Scientist: An arginine stands out from the helical face of our target, a DUF1573 domain-containing protein from Bacillota. Facing it is a minibinder of 64 residues.

The target sequence is: MTLEDFQRQVSELLLRHRSLLDVLSKHGQSSASVNRAVTKAVTECGCIELHARKQDFRSELDIEELKLKLDHHISGTLCENCRDVLKAELGKQMFYMGALANLLDIKLDDVLEEESKKCATLGIFNMT

The starting binder is: GEKEQAEAIQSFLDQQVEQDAGRVNSDKEYVEKGLMDPDTLEDSKKSLQESKDLAESFYKKYLQ

The predicted pose of the binder on its target:
């Protein structure tokens, strides 16, 4: 399925009487739902753990020890249930992102291509 | 350590509640003006309540 096919499918499923304000509100709600699903995986299930610790860059640790302490602030892997829930919420977020793009005549293929070019450039600089 | 981690998570959850409350308030105005489907407002109210429940549950378990 292409992003063009997805946007056409979204257009066919979304009732014509939904306004831009409806789509904007639903898009915001979907972001909140994704955030809650990730947070619940940490706080209610525990399949992933969040390590929000103060980083000590001025400590007596050498460079190699410091690298081992500077991680993604996350450990574990999503269990099957939390993974399914998060996929469903991400799907809703993608749906309303597609709905917004359709209302404003934006092609998600263009959006993805332009952002990918930025990521390639930033990725080079972020590695320093 | 662990207290700082819990406080950071709580701050994030409280910010989410605030964002959801703001959305409910604006949705109420749009529905009153006939610019938004009442079902959209009801969905935003449910989202706010879910965010409140999560923030409260976390506080009771980790910070109370």
């Amino acid at each position: 399925m292409t992003l063009e096919d997805f946007q056409r499918q979204v257009s066919e499923l979304l009732l014509r009487h939904r306004s831009l304000l409806d789509v904007l509100s639903k898009h915001g709600q979907s972001s909140a739902s994704v955030n809650r699903a990730v947070t619940k995986a940490v706080t209610e299930c525990g399949c992933i753990e969040l390590h929000a610790r103060k980083q000590d860059f001025r400590s007596e640790l050498d460079i190699e020890e410091l690298k081992l302490k500077l991680d993604h602030h996350i450990s574990g892997t999503l269990c099957e249930n939390c993974r399914d829930v998060l996929k469903a919420e991400l799907g809703k977020q993608m749906f309303y992102m597609g709905a917004l793009a359709n209302l404003l005549d934006i092609k998600l293929d263009d959006v993805l291509e332009e952002e990918s070019k930025k990521c390639a450039t930033l990725g080079i600089f972020n590695m320093t | 350590g662990e207290k700082e981690q819990a406080e950071a998570i709580q701050s994030f959850l409280d910010q989410q509640v605030e964002q959801d409350a703001g959305r409910v308030n604006s949705d109420k105005e749009y529905v009153e003006k006939g610019l938004m489907d009442p079902d959209t407002l009801e969905d935003s109210k449910k989202s706010l309540q879910e965010s409140k429940d999560l923030a409260e549950s976390f506080y009771k378990k980790y910070l109370q």

How do they meet?

Colleague: Every structure and binding outcome here is a computed prediction, with no measurement behind it. That arginine is Arg36, in a site running from around Leu21 along the helix to a loop at Leu50, His51 and Ala52. The binder lays two helices and their connecting loop against this surface.

Scientist: Each trial alters the working design, meaning the best binder so far. Does changing glutamine 5 to asparagine and arginine 23 to leucine weaken binding?

Colleague: No, predicted binding is stronger, and both replacements are carried forward. In the first helix, Gln5 hydrogen-bonds to the backbone of target Leu50; the shorter Asn5 also bonds to the Ala52 backbone and rests against His51. Leu23 keeps the arginine's contact with target Ser25 but gives up Gly28 and Gln29. The shorter amide may fit the target loop better, though neither replacement is tested alone.

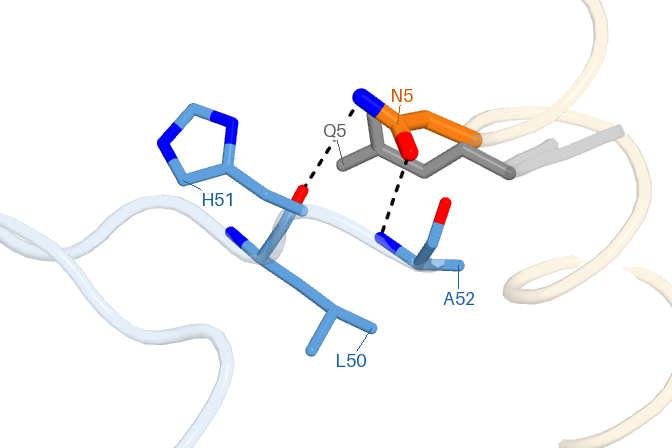
Glutamine 5 to asparagine, with the old side chain gray, the new one orange, and target Leu50, His51 and Ala52 blue. Dashes in these pictures mark polar contacts in a single prediction; the description keeps to bonds found in a majority of the models.

Scientist: What is expected from glutamine 16 to glutamate, serine 47 to asparagine and phenylalanine 58 to histidine?

Colleague: Improved binding is expected, so all three join the working design. Glu16 keeps a hydrogen bond to target Asn35 but leaves Ala32. In the second helix, Asn47 preserves serine's bonding to target Arg36 and also reaches Gln29. His58 lies against target Thr43 as phenylalanine does, and binder Ile9 now touches that threonine too. The added packing may help, but the credit belongs to the group.

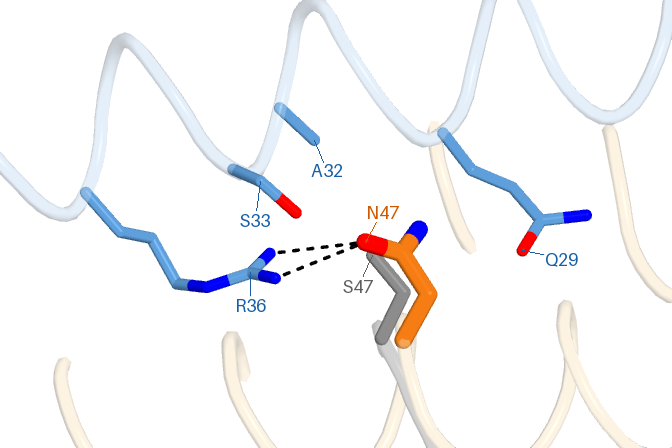
Serine 47 to asparagine, with target Gln29, Ala32, Ser33 and Arg36.

Scientist: Can I order threonine 40 to asparagine, serine 44 to glutamate and leucine 54 to alanine without losing binding?

Colleague: No, predicted binding drops sharply, and the working design stays. Along the second helix, Thr40 bonds to target Asp22, Ser44 sits against Gln29, and Leu54 covers Arg36, Thr39 and Lys40. The variant cannot be placed reliably, so its contacts are unknown. Losing leucine's nonpolar bulk or crowding in a glutamate could plausibly hurt.

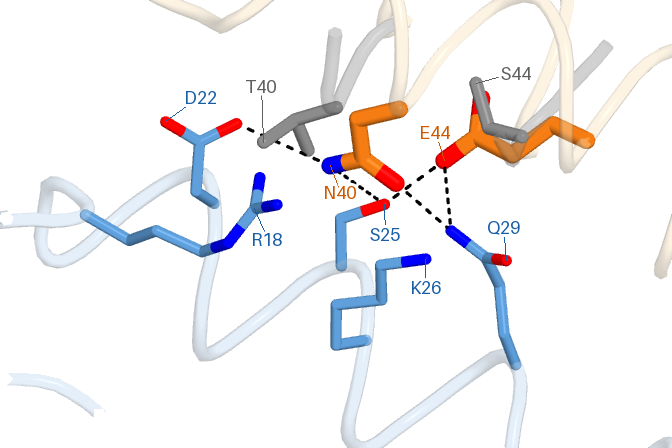
Threonine 40 to asparagine and serine 44 to glutamate, near target Asp22, Lys26 and Gln29.

Scientist: Does the serine 51 to aspartate variant hold the target more tightly?

Colleague: The prediction says yes, and it becomes the working design. Ser51, in the second helix, hydrogen-bonds to target Arg36, whereas Asp51 lies against it and forms a salt bridge. Binder Asp20 loses its own bridge to that arginine, and Asn47 its backbone bond. A well-placed negative charge beside the positive guanidinium group apparently outweighs those losses.

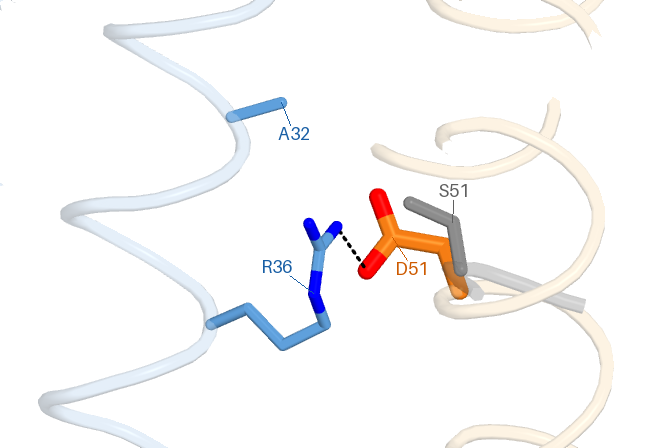
Serine 51 to aspartate, with target Ala32 and Arg36.

Scientist: Does asparagine 47 to serine make a weaker binder?

Colleague: Yes, it is predicted to be weaker, so Asn47 stays. Serine still bonds to target Arg36 but no longer touches Gln29, and binder Tyr62 loses a hydrogen bond to the backbone of target Thr43. This lone reversal suggests that asparagine's extra reach is useful.

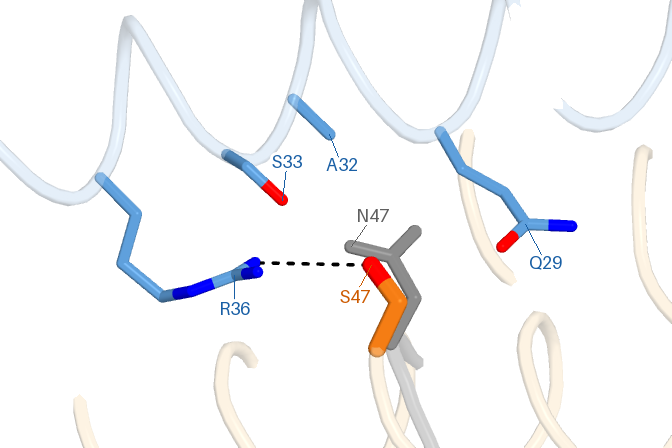
Asparagine 47 to serine, with target Gln29, Ala32, Ser33 and Arg36.

Scientist: What should I expect from tyrosine 30 to phenylalanine?

Colleague: Expect roughly unchanged binding, with Tyr30 retained. Either ring at this first-helix position rests on target Leu21. That is a nonpolar contact, to which the hydroxyl seems to add little.

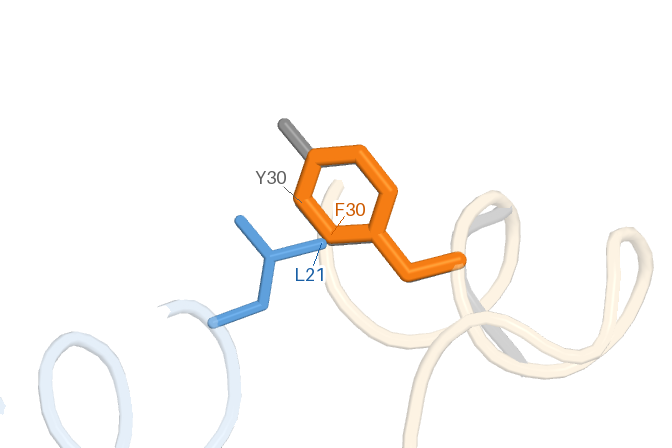
Tyrosine 30 to phenylalanine, beside target Leu21.

Scientist: Can I make asparagine 5 to histidine, leucine 13 to tyrosine and aspartate 27 to tyrosine and keep binding?

Colleague: No, computed binding falls steeply, and none is kept. In the working design, these first-helix residues respectively bond to the target loop's backbone, touch target Thr39 and bond to Ser25. No dependable arrangement emerges for the variant. The larger rings may not fit, but I cannot single one out.

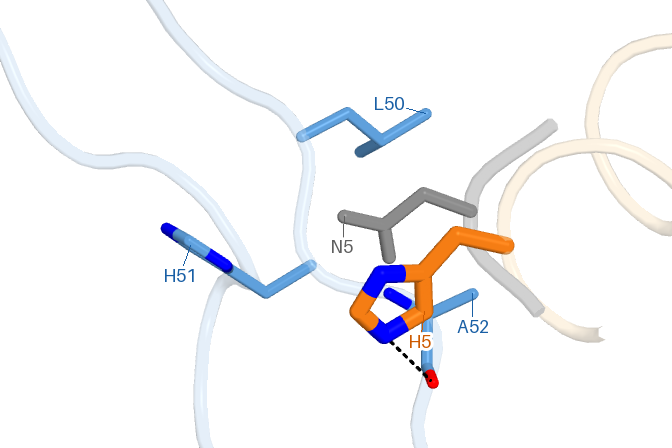
Asparagine 5 to histidine, with target Leu50, His51 and Ala52.

Scientist: Is the grip tighter with leucine 35 to valine, aspartate 43 to proline and lysine 61 to tyrosine?

Colleague: Seemingly not; the modelled grip loosens greatly, and the working design stands. Val35, in the binder's loop, still meets target Leu21. Lys61 only grazes target Thr43, and Tyr61 finds no lasting partner. Pro43 loses aspartate's salt bridge to target Lys26, while binder Ser44 and Asn47 stop packing against Gln29, although Ser44 gains a hydrogen bond there. The lost charge and proline's tendency to disrupt a helix are both plausible causes.

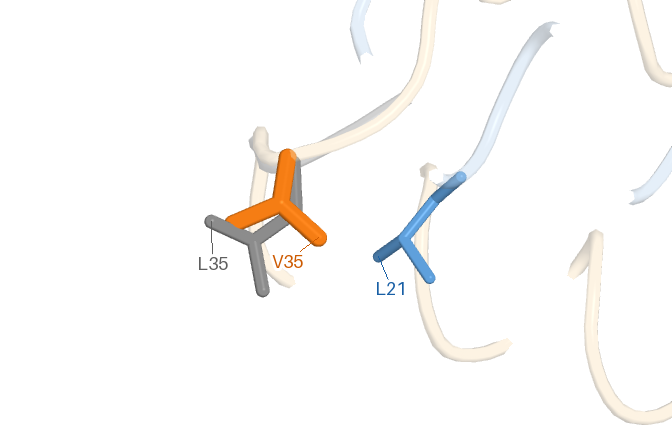
Leucine 35 to valine, beside target Leu21.

Scientist: Do leucine 23 to methionine and serine 44 to alanine weaken the binder?

Colleague: No, predicted binding is about the same, and neither is adopted. Met23 keeps leucine's contact with target Ser25 and adds Gly28. Ala44 trades serine's packing against target Gln29 for a hydrogen bond from its own backbone. Both replacements are modest in size, which may explain the tolerance.

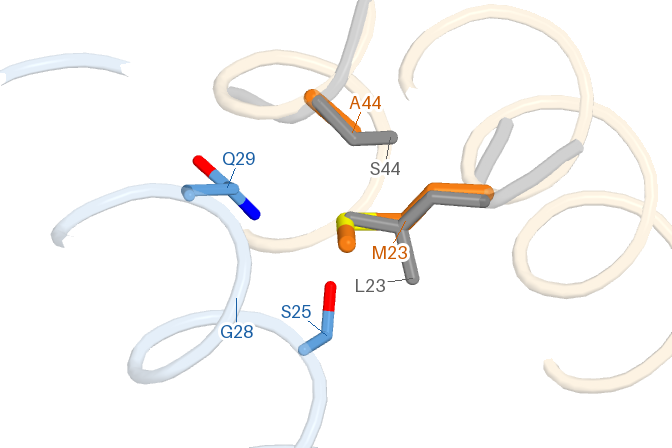
Leucine 23 to methionine and serine 44 to alanine, with target Ser25, Gly28 and Gln29.

Scientist: What is the likely outcome of leucine 35 to isoleucine, threonine 40 to asparagine and glutamate 50 to tyrosine?

Colleague: Greatly diminished binding is predicted, so they are set aside. Ile35 still touches target Leu21, and Asn40 extends threonine's hydrogen bonding from target Asp22 to Ser25 and Gln29 as well. Tyr50 stays against target Arg36 but cannot supply glutamate's salt bridge. Target Thr39 also exchanges binder Leu54 for Phe12. Extra hydrogen bonds do not rescue this combination, and the cause remains unresolved.

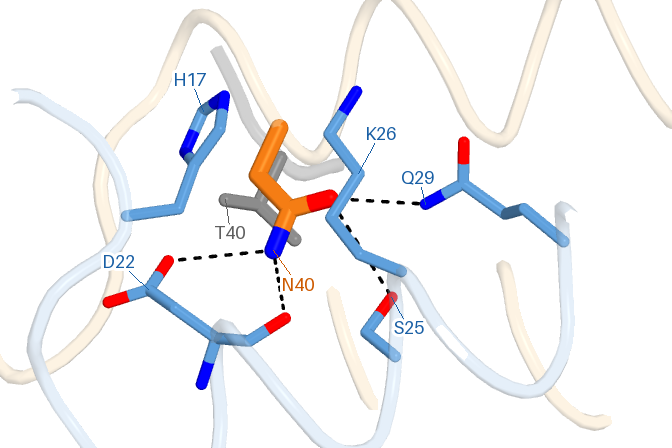
Threonine 40 to asparagine, near target Asp22, Ser25 and Gln29.

Scientist: Could I order asparagine 5 to valine with phenylalanine 12 to leucine and preserve binding?

Colleague: No, binding is expected to drop, and both originals stay. Val5 lies against the target loop, but its side chain cannot hydrogen-bond to the backbone as asparagine does. The smaller Leu12 loses phenylalanine's contact with target Asn35. Either loss could matter.

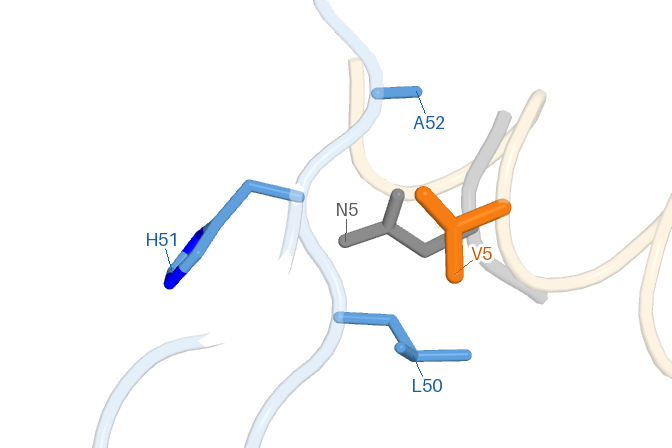
Asparagine 5 to valine, with target Leu50, His51 and Ala52.

Scientist: Does aspartate 51 to isoleucine give a firmer hold?

Colleague: Apparently not; the computed hold is far looser, so Asp51 remains. Isoleucine forfeits the salt bridge and scarcely meets target Arg36. Farther away, binder Asn5 loses contact with target His51, and Glu16 its bond to target Asn35. Aspartate thus beats serine, with isoleucine far behind aspartate, suggesting that Arg36 wants a polar, preferably negative, partner here.

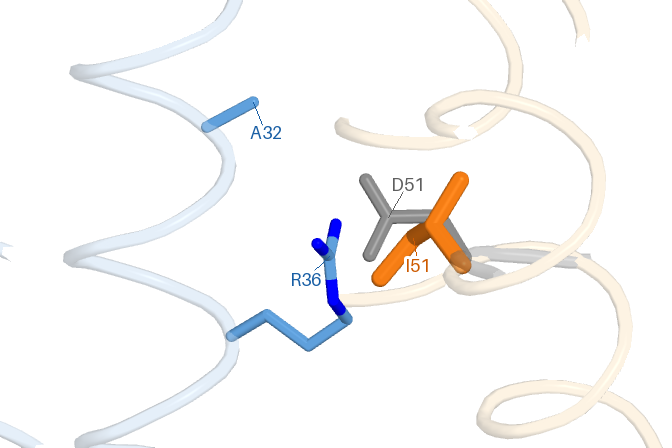
Aspartate 51 to isoleucine, with target Ala32 and Arg36.

Scientist: Is the binder weaker with aspartate 39 to threonine and glutamate 50 to glutamine?

Colleague: No, modelled binding is essentially unchanged, and the working design stays. Asp39, early in the second helix, just brushes target His17, while the binder's new Thr39 hydrogen-bonds to it. Gln50 remains against target Arg36, with a hydrogen bond replacing the salt bridge. The charge at binder position 50 may be dispensable, unless the new histidine bond compensates.

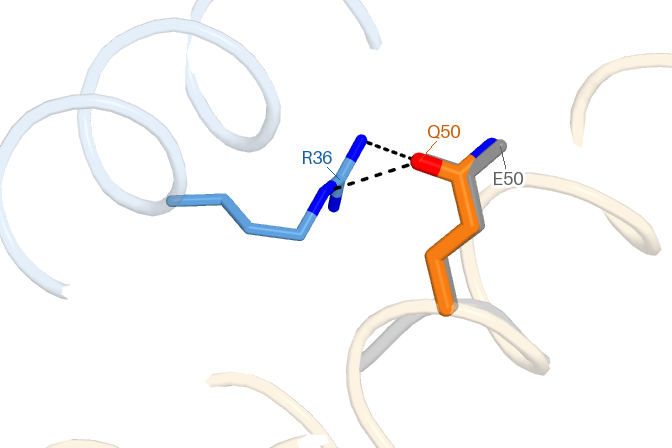
Glutamate 50 to glutamine, beside target Arg36.

Scientist: What is predicted for serine 44 to alanine alone?

Colleague: Binding is expected to stay about level, so Ser44 is retained. Packing against target Gln29 again gives way to a bond from the binder's backbone, implying that the serine hydroxyl is not essential.

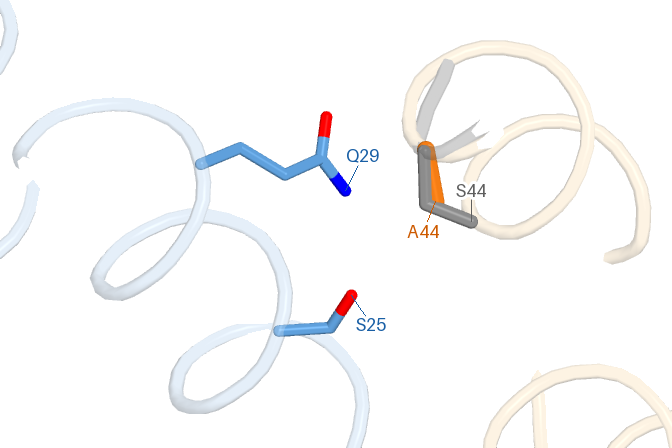
Serine 44 to alanine, with target Ser25 and Gln29.

Scientist: Can I pair glutamate 4 to isoleucine with glutamate 16 to serine without sacrificing binding?

Colleague: No, predicted binding drops, and both glutamates stay in the first helix. Ile4 settles against target Ala52, which Glu4 only skims. Ser16, however, loses glutamate's hydrogen bond to target Asn35 and finds no other steady partner. Serine is probably too short to span that gap, and the new nonpolar contact does not appear to compensate, though the two effects are not separated.

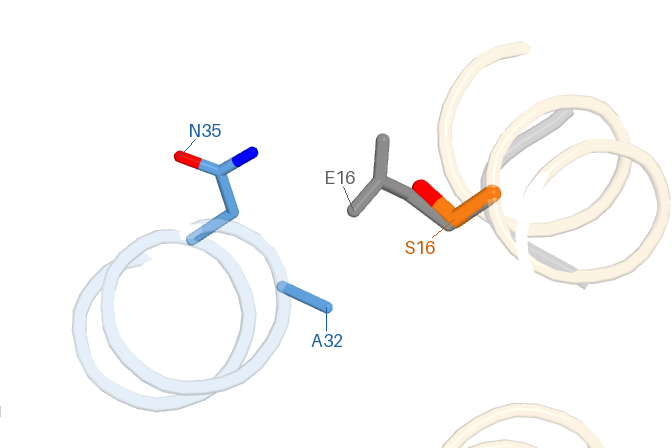
Glutamate 16 to serine, with target Ala32 and Asn35.

Scientist: Does combining leucine 23 to methionine, tyrosine 30 to phenylalanine and serine 44 to alanine tighten the grip?

Colleague: Seemingly not; the predicted grip stays similar, and the working design is not displaced. Met23 again adds target Gly28 to Ser25, and Phe30 keeps Leu21. Ala44 now hardly reaches target Gln29, and binder Tyr62 loses its bond to target Thr43. Those contacts seem expendable in this setting.

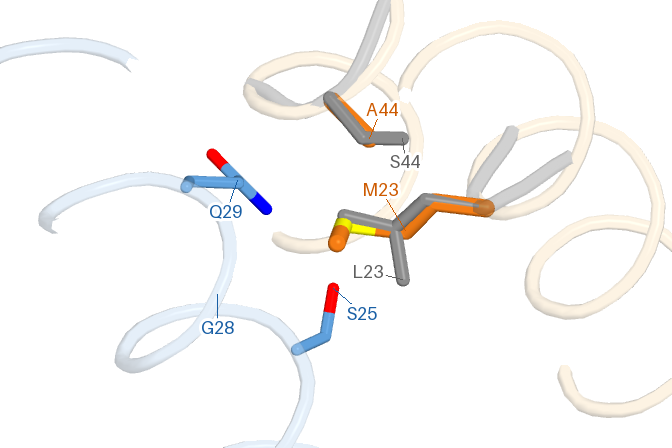
Leucine 23 to methionine and serine 44 to alanine, with target Ser25, Gly28 and Gln29.

Scientist: Does aspartate 43 to asparagine make a weaker binder?

Colleague: Yes, computed binding is weaker, so Asp43 stays in the second helix. Asparagine has nearly the same shape but no charge, and the salt bridge to target Lys26 fades to a glancing contact. Binder Asn47 also leaves target Gln29, and target Thr39 again swaps binder Leu54 for Phe12. Such a small replacement, made alone, suggests that the negative charge matters here.

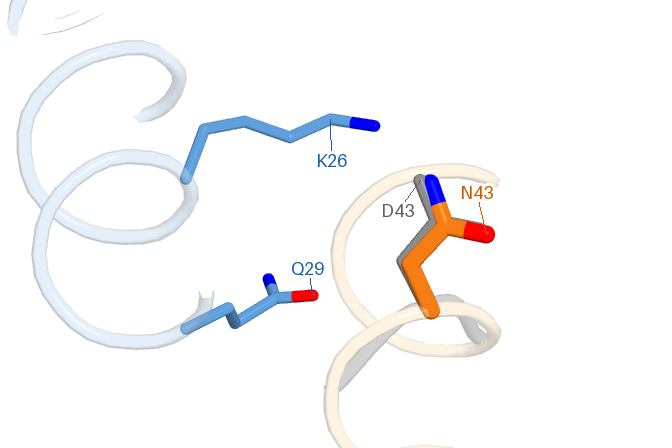
Aspartate 43 to asparagine, with target Lys26 and Gln29.

Scientist: What is the expected outcome of aspartate 37 to leucine and asparagine 47 to tryptophan?

Colleague: Much diminished binding is expected, and neither is kept. In the binder's loop, Leu37 retains its backbone bond to target Asp22 and adds packing against Arg18 and Asp22. Trp47 lies against target Gln29 and Arg36 but lacks asparagine's hydrogen bond to the arginine. Elsewhere, binder Phe12, Leu35 and Asp39 gain contacts with target Thr39, Ser19 and Arg18 respectively, while binder Ile9 leaves target Thr43 and binder Leu54 leaves target Arg36 and Thr39. The bulky ring may shift the helices, though the loop replacement could contribute.

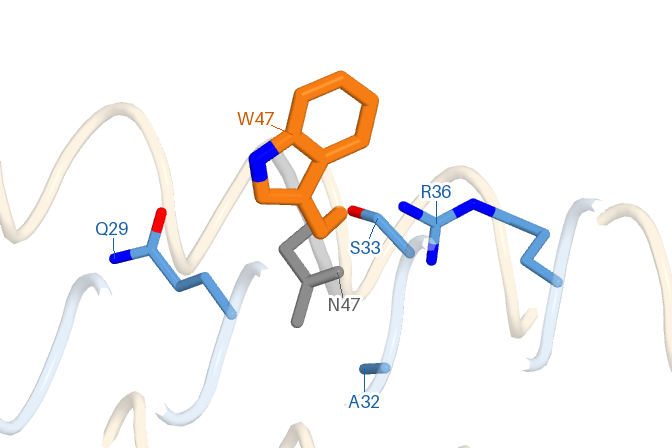
Asparagine 47 to tryptophan, with target Gln29, Ala32, Ser33 and Arg36.

Scientist: Can I order aspartate 27 to asparagine and threonine 40 to histidine without losing binding?

Colleague: No, predicted binding falls a long way, so the working design stands. Asn27 keeps the hydrogen bond to target Ser25. His40 still bonds to target Asp22 and now presses against it and Lys26, while binder Tyr62 loses its bond to target Thr43. These contacts do not explain so large a drop.

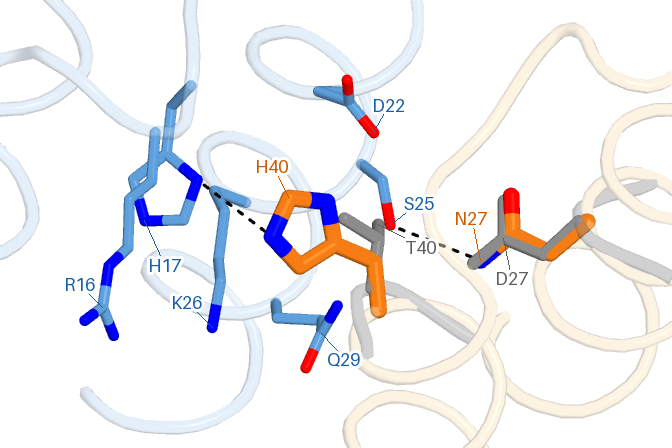
Threonine 40 to histidine and aspartate 27 to asparagine, near target Asp22, Ser25 and Lys26.

Scientist: Which design is best overall?

Colleague: It is the one carrying glutamine 5 to asparagine, glutamine 16 to glutamate, arginine 23 to leucine, serine 47 to asparagine, serine 51 to aspartate and phenylalanine 58 to histidine. Its predicted binding is far better than the starting binder's, and its interface is modelled with confidence.

Its sequence is: GEKENAEAIQSFLDQEVEQDAGLVNSDKEYVEKGLMDPDTLEDSKKNLQEDKDLAESHYKKYLQ

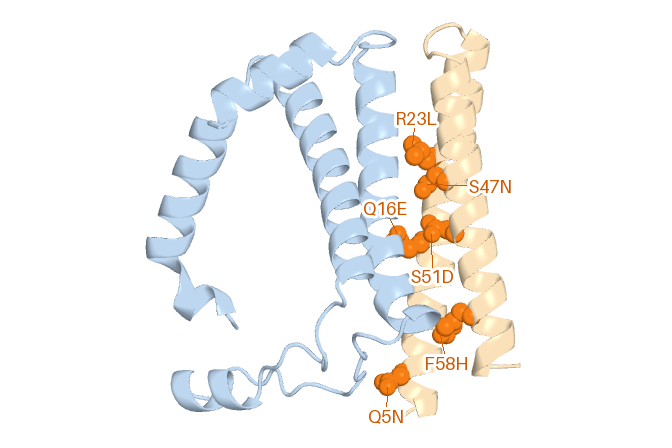
The whole final complex, with the target pale blue, the binder pale orange and the side chains that differ from the start as orange spheres.

Scientist: So what does this target want from a binder?

Colleague: The predictions favor negative charges facing its positive ones: binder Asp51 against target Arg36, and binder Asp43 against target Lys26. They also favor asparagine at binder position 47, reaching both target Gln29 and Arg36. Single replacements support all three choices.

Less certainly, since the evidence comes from grouped replacements, they favor a short amide at binder position 5 for the target loop's backbone, a long polar side chain at 16 for target Asn35, and nonpolar bulk at binder positions 12 and 54. Threonine at binder position 40 looks worth keeping, as every variant replacing it is predicted to bind far worse. There is room for either tyrosine or phenylalanine at 30, leucine or methionine at 23, and serine or alanine at 44.

The predictions argue against removing either key aspartate's charge, and against combinations that put proline into the second helix or large rings in place of smaller interface residues.